Mutating an antibody Fv against a Granulosicoccus 8-oxo-dGTP diphosphatase

The starting design is an antibody Fv modelled against 8-oxo-dGTP diphosphatase from Granulosicoccus, or possibly one domain of it. All structures and binding effects here are computed, and none has been measured.

Target: MKTIDVVAGVIFNGSGDKVLLALRKPEQHQGNRWEFPGGKLEAGEALQDGLVRELQEEIGIVVTQCQPRTIIEHSYPDKQVRLHFWDVTAFEGEPAGCEGQTLRWLALAELGALEFPEANQAIVNELLAAAIK

Starting design: VH: EVQLQESGPSLVKPSQTLSLTCSVTGDSVTRSSWSWIRKFPGNKLEYMGYISIRGLTNYHPSLKSRISITRDTSKNQYYLQLNSVTTEDTATYYCASLGPGVWGAGTTVTVSS VL: DIVLTQSPATLSVTPGDSVSLSCRASQSILEYLHWYQQKSHESPRLLIKYAKDLESGIPSRFSGSGSGTDFTLSINSVETEDFGMYFCQQDATRLFTFGGGTKLEIK

Folding the sequences together gives this model.
Amino acid sequence: MKTIDVVAGVIFNGSGDKVLLALRKPEQHQGNRWEFPGGKLEAGEALQDGLVRELQEEIGIVVTQCQPRTIIEHSYPDKQVRLHFWDVTAFEGEPAGCEGQTLRWLALAELGALEFPEANQAIVNELLAAAIK
Amino acid sequence: EVQLQESGPSLVKPSQTLSLTCSVTGDSVTRSSWSWIRKFPGNKLEYMGYISIRGLTNYHPSLKSRISITRDTSKNQYYLQLNSVTTEDTATYYCASLGPGVWGAGTTVTVSS
Amino acid sequence: DIVLTQSPATLSVTPGDSVSLSCRASQSILEYLHWYQQKSHESPRLLIKYAKDLESGIPSRFSGSGSGTDFTLSINSVETEDFGMYFCQQDATRLFTFGGGTKLEIK
Repeated sequence: MKTIDVVAGVIFNGSGDKVLLALRKPEQHQGNRWEFPGGKLEAGEALQDGLVRELQEEIGIVVTQCQPRTIIEHSYPDKQVRLHFWDVTAFEGEPAGCEGQTLRWLALAELGALEFPEANQAIVNELLAAAIK
Repeated sequence: EVQLQESGPSLVKPSQTLSLTCSVTGDSVTRSSWSWIRKFPGNKLEYMGYISIRGLTNYHPSLKSRISITRDTSKNQYYLQLNSVTTEDTATYYCASLGPGVWGAGTTVTVSS
Repeated sequence: DIVLTQSPATLSVTPGDSVSLSCRASQSILEYLHWYQQKSHESPRLLIKYAKDLESGIPSRFSGSGSGTDFTLSINSVETEDFGMYFCQQDATRLFTFGGGTKLEIK
């Protein structure tokens, strides 16, 4: 069983109290799920390079400051996924759904109101816990 | 299976430019990111820099003013150029895939008058 | 810079012994730590990636553990082919760094 590496951005607004989420179109594979913007790492691609590339392609921003946050491994019936979550704390440009996805800034405290894939529940719980402090 | 082989001079004089070649077999040089790493006498390892899949480079800050990493798709090779060498650049130089992966066998370069 | 400190510098053992090699990071690197083996006159060989993931083709007597700042490479029942140098390496940032190494030697 092959492990697929995915990089995703936990993208903070200027005040740090909101994160940017994407909702895939209903007609796409596994549409109508909220997700952190990101995508598959290309072969031999450095994680930060992949993060910068994916966020430029999907939401049109140029990441200027980021760091690793957590790694989450999840098994599906047909594959294993290693999710590399990176905090994005500075960027240039205005986020836009360059692939037709809907983007939404959401306050950290409100993350529990949205449905996320099971693989993302650990990161959502981590972010919620930080907001309550 | 990917294989990497370094080639270049074993002796370079101070103030000259060190030029090394990495020949890549078993994969295309454009399908991965590739690095140069050196091992000093005493077994200390240093990442020197890399060239990404997109052809962008990232260099160790201490080397940034004198290092260049390039690639040639038609020859399936990538290169290290290190300008203005001193005896402190004496090391075994490795080409390697970026991140966890495969390394070449290494080539020892001595910088001496 | 993230400094990786490996200990001990040298570990002398008899084949059949079980050993643990330590790598400590100067700040959290999560699980972005990889272990390499280098025997004399050979290229380094990847053993473990992401702290605990055994690379394909590496014997199961090798295992890795740890997260954050403290990491361990374990070899259960050392074999004569295992003697050599062991390095940890981190890629949590674009400035990749290596530990100073542990020499595993006979006796």

Numbering runs sequentially along each chain. Binder residues are marked heavy or light, and the others are the target's. The heavy chain lies along the target's loop from Glu42 to Ala46 and reaches Asp49 on the following helix, which the light chain also touches. Light CDR-L1 and CDR-L2 cover strands bearing Pro68, Ile71, Glu73, Arg82, His84 and Trp86. Each mutant is made from the current lead, initially this design, and compared with it.

Does predicted binding rise after heavy Tyr50Phe? No, it falls sharply. This CDR-H2 tyrosine rests against Asp49 and hydrogen-bonds to it. Phenylalanine keeps the ring without the hydroxyl, and the mutant cannot be placed reliably on the target. The carboxylate probably needs that donor.

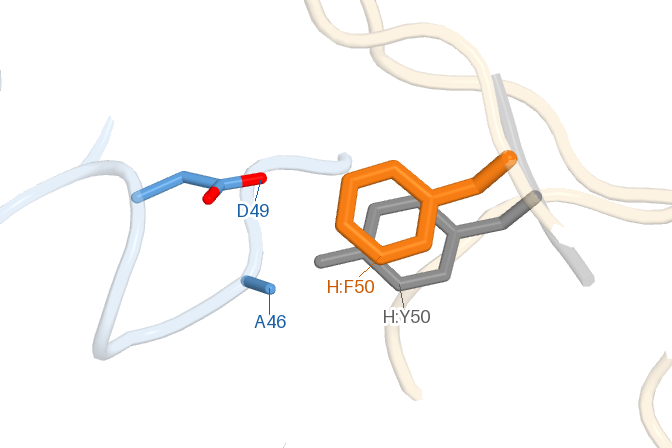
Heavy Tyr50Phe near target Ala46 and Asp49, with the old side chain gray, the new one orange and target residues blue. Only one of the repeated predictions is pictured each time, with dashes for its possible hydrogen bonds; the text counts only contacts that most of the models share.

Is light Tyr32Phe predicted to outperform the current lead? No, it does far worse. This CDR-L1 tyrosine nestles against Leu47, Pro68, Ile71 and His84, hydrogen-bonding to His84 and Trp86. The mutant yields no dependable model of the complex, suggesting that the hydroxyl anchors the ring in this largely hydrophobic patch.

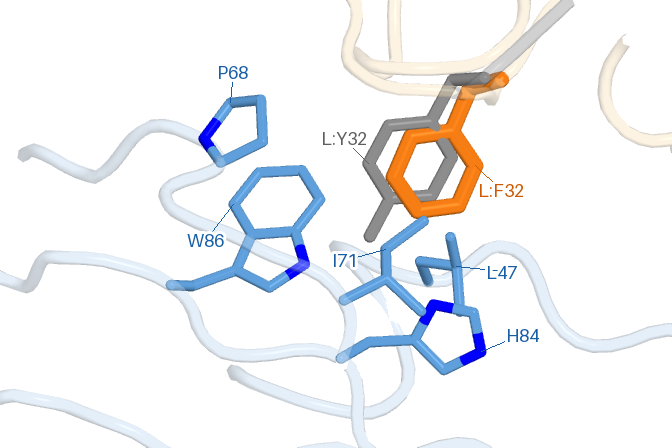
Light Tyr32Phe with target Leu47, Pro68, Ile71, His84 and Trp86.

Does light Arg94Tyr cost any predicted binding? Yes, binding is lost. The CDR-L3 arginine leans on Gln48 and forms a salt bridge with Asp49. Tyrosine touches both and hydrogen-bonds to Asp49, but a neutral donor seems a poor substitute for positive charge.

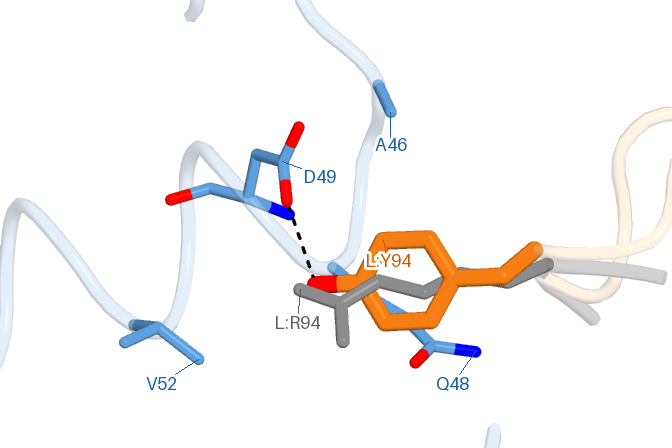
Light Arg94Tyr with target Ala46, Gln48, Asp49 and Val52.

Might heavy Ser33His make a weaker binder? No, an equivalent one is predicted. The CDR-H1 serine hydrogen-bonds to the Gly44 backbone. Histidine instead bonds to Glu42 and lies against Gly44 and Glu45, while heavy Gly99 picks up a backbone hydrogen bond to Gly44. The exchange appears even, and serine stays.

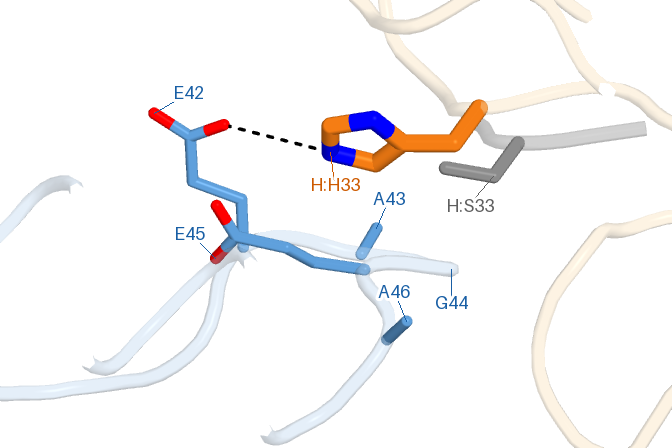
Heavy Ser33His beside the target loop from Glu42 to Ala46.

Does modelled binding improve after light Lys52Asp? No, it stays about flat, and lysine remains. A salt bridge from CDR-L2 to Glu73 gives way to neighboring negative charges. That would ordinarily be unfavorable, so this pairing probably contributes little.

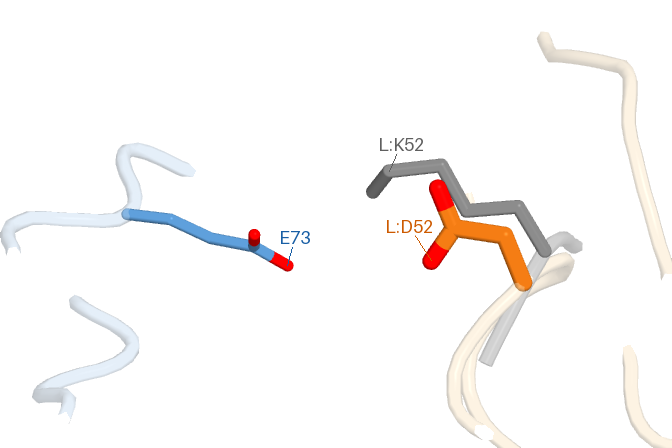
Light Lys52Asp beside target Glu73.

Would it be fair to say that light Arg94Leu beats the current lead? No, its predicted binding is far poorer. Arginine's contacts with Gln48 and Asp49 have no known replacement, since the mutant's placement is uncertain. Leucine offers the acid neither charge nor a hydrogen bond, which may explain a larger loss than with tyrosine.

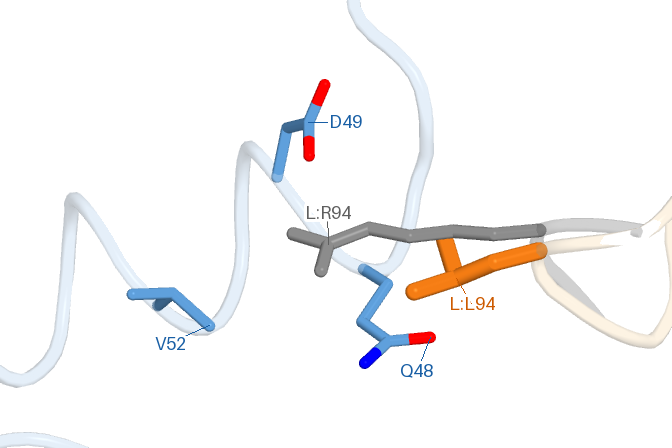
Light Arg94Leu, overlaid on the earlier design's pose, with target Gln48, Asp49 and Val52.

Is there a cost to heavy Pro100Leu? No, it gains predicted binding and becomes the current lead. The CDR-H3 proline has no lasting contact with the target, whereas leucine grazes Ala43 and Gly44. Heavy Leu98 meanwhile loses contact with Ala46. A longer nonpolar side chain may suit these small residues, though such faint contacts hardly explain the gain.

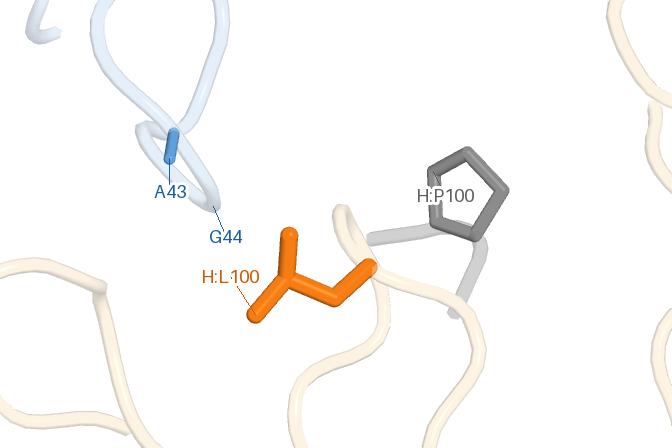
Heavy Pro100Leu with target Ala43 and Gly44, the old binder overlaid on the new pose.

Could light Tyr32Leu weaken the binder? Yes, it is predicted to be weaker. Leucine still meets Leu47, Pro68 and Ile71, and light Leu30 gains contact with Thr70, but tyrosine's hydrogen bonds to His84 and Trp86 disappear. Both replacements here point to the hydroxyl's value, although the contacts do not explain why phenylalanine suffers more.

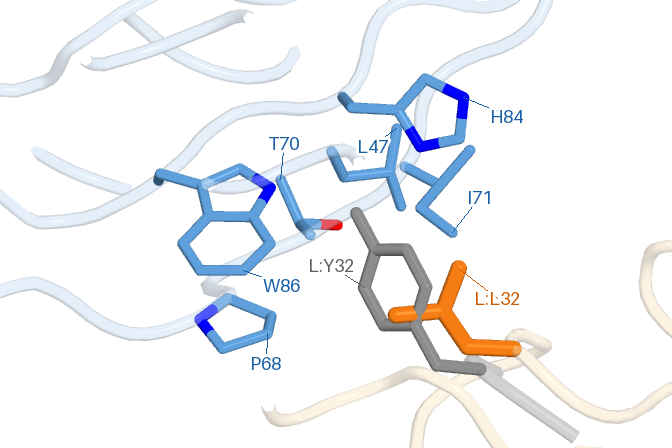
Light Tyr32Leu with target Leu47, Pro68, Thr70, Ile71, His84 and Trp86.

Does computed binding go up with light Asp53Ser? No, it barely moves. The CDR-L2 aspartate forms a salt bridge with Arg82 but sits near the like-charged Glu73. Serine removes that repulsion and hydrogen-bonds to Arg82, while light Lys52 loses its bridge to Glu73. These changes may cancel, and aspartate is retained.

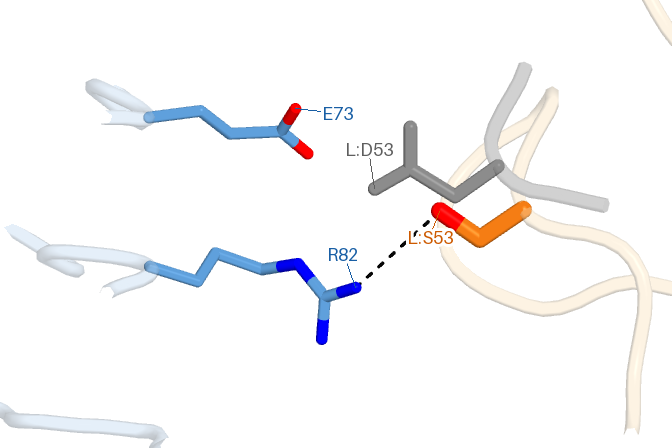
Light Asp53Ser with target Glu73 and Arg82.

Does heavy Arg54Met outdo the current lead? No, predicted performance is on par, so arginine stays. In the current lead this CDR-H2 residue forms salt bridges with Glu42 and Glu57, close to the positive Arg53. Methionine simply rests against Arg53, plausibly shedding attraction and repulsion in similar measure.

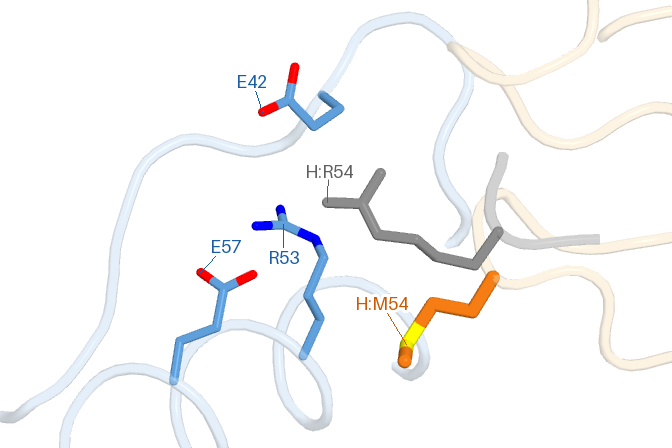
Heavy Arg54Met with target Glu42, Arg53 and Glu57.

Is any binding sacrificed with light Arg94Lys? No, predicted binding holds, though the mutation is not adopted. Lysine keeps the Gln48 contact without arginine's salt bridge to Asp49. Given the losses with neutral residues, positive charge near the acid may matter more than a direct bridge.

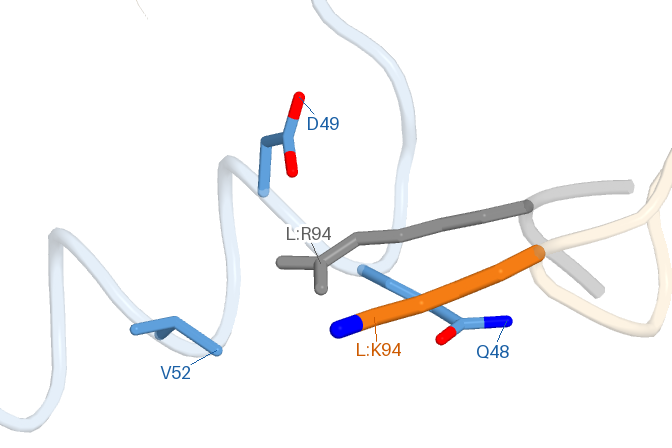
Light Arg94Lys with target Gln48, Asp49 and Val52.

Might light Phe96Val loosen the binder's hold? Yes, weaker binding is expected. The CDR-L3 phenylalanine only brushes Ala46, and the smaller valine makes no consistent contact. So little contact is lost that the ring may also help by supporting the surrounding antibody loops.

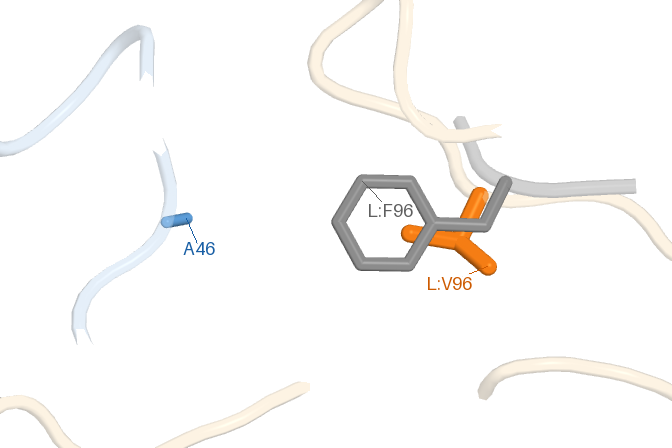
Light Phe96Val near target Ala46.

Does binding rise after light Arg94Tyr, now with heavy Leu100 present? No, it is predicted to fall. Tyrosine again touches Gln48 and trades the Asp49 salt bridge for a hydrogen bond. The repeated loss strengthens the case for positive charge here.

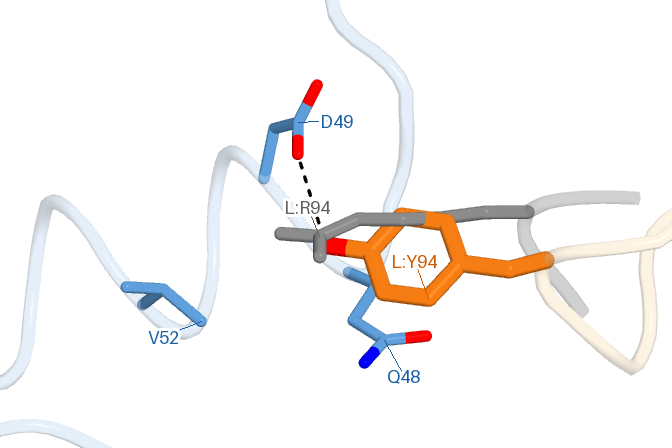
Light Arg94Tyr with target Gln48, Asp49 and Val52.

Can heavy Ser52Asn be said to outperform the current lead? Yes, it is predicted to bind better and takes over as the current lead. The CDR-H2 serine scarcely reaches Asp49, while asparagine presses against it and forms a hydrogen bond. The longer amide side chain probably brings a donor within range of the carboxylate.

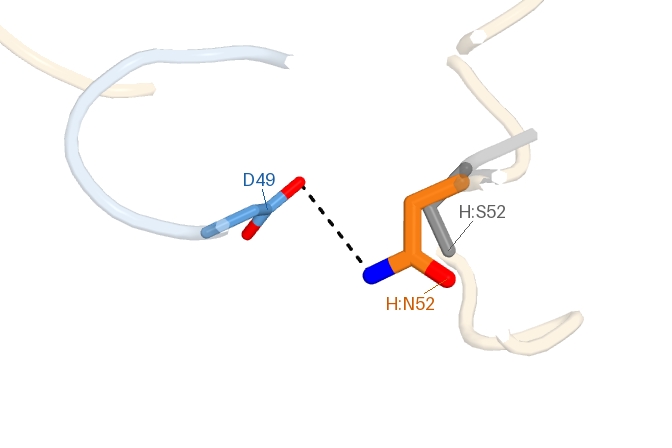
Heavy Ser52Asn beside target Asp49.

Does light Leu30Ala come at a price? No, modelled binding improves, and this mutant is carried forward. The CDR-L1 leucine touches Pro68 and Arg69, and alanine keeps only Pro68. However, light Glu31 now hydrogen-bonds to Thr70, and both it and light Tyr50 settle against Ile71. Heavy Asn52 loses its snug fit against Asp49 but keeps the hydrogen bond. Removing bulk may let the light chain sit closer to the strand.

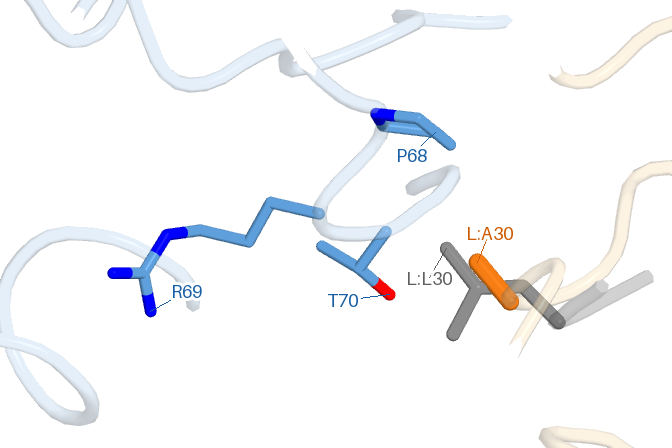
Light Leu30Ala with target Pro68, Arg69 and Thr70.

Would heavy Arg31Tyr leave the binder weaker? No, it is predicted to be about equivalent, and it is not kept. Either side chain at this CDR-H1 position only skims Ala43, which probably explains the tolerance. Heavy Arg54 also loses its bridge to Glu57, with no evident penalty.

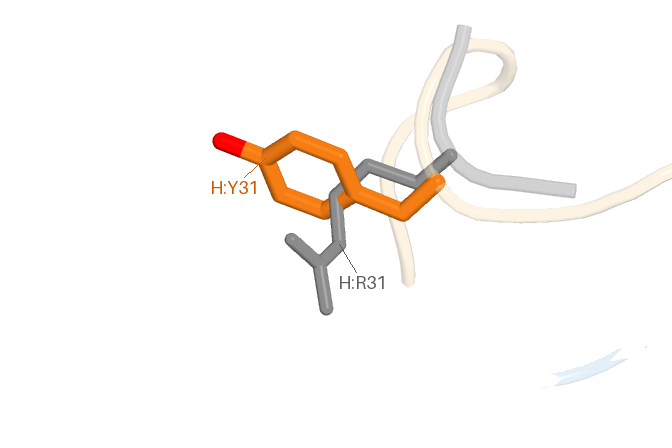
Heavy Arg31Tyr, with no target residue close enough to be drawn.

The best design overall carries heavy Pro100Leu, heavy Ser52Asn and light Leu30Ala. It is predicted to bind far better than the starting design, and its interface is modelled with confidence.

Final design: VH: EVQLQESGPSLVKPSQTLSLTCSVTGDSVTRSSWSWIRKFPGNKLEYMGYINIRGLTNYHPSLKSRISITRDTSKNQYYLQLNSVTTEDTATYYCASLGLGVWGAGTTVTVSS VL: DIVLTQSPATLSVTPGDSVSLSCRASQSIAEYLHWYQQKSHESPRLLIKYAKDLESGIPSRFSGSGSGTDFTLSINSVETEDFGMYFCQQDATRLFTFGGGTKLEIK

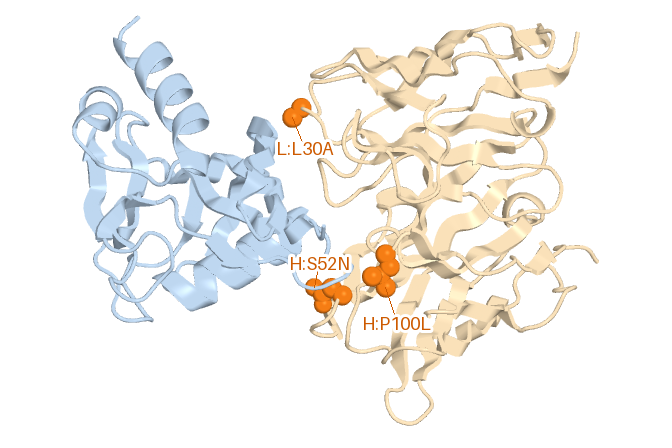
The whole final complex, with the target pale blue, the binder pale orange and side chains that differ from the start as orange spheres.

What does this target want from a binder? The predictions favor surrounding Asp49 with hydrogen-bond donors and positive charge: tyrosine at heavy 50, asparagine at heavy 52, and arginine or lysine at light 94. They also favor tyrosine at light 32, with its ring against Leu47, Pro68 and Ile71 and its hydroxyl toward His84 and Trp86. Around these anchors, they prefer leucine at heavy 100 against Ala43 and Gly44, a small residue at light 30, and phenylalanine over valine at light 96.

Heavy 31, 33 and 54 and light 52 and 53 each tolerate the replacement tried, so a modelled salt bridge is not necessarily an important one. The changes the predictions warn against most are removing the hydroxyl from heavy Tyr50 or light Tyr32 and putting a neutral side chain, especially a purely hydrophobic one, at light 94.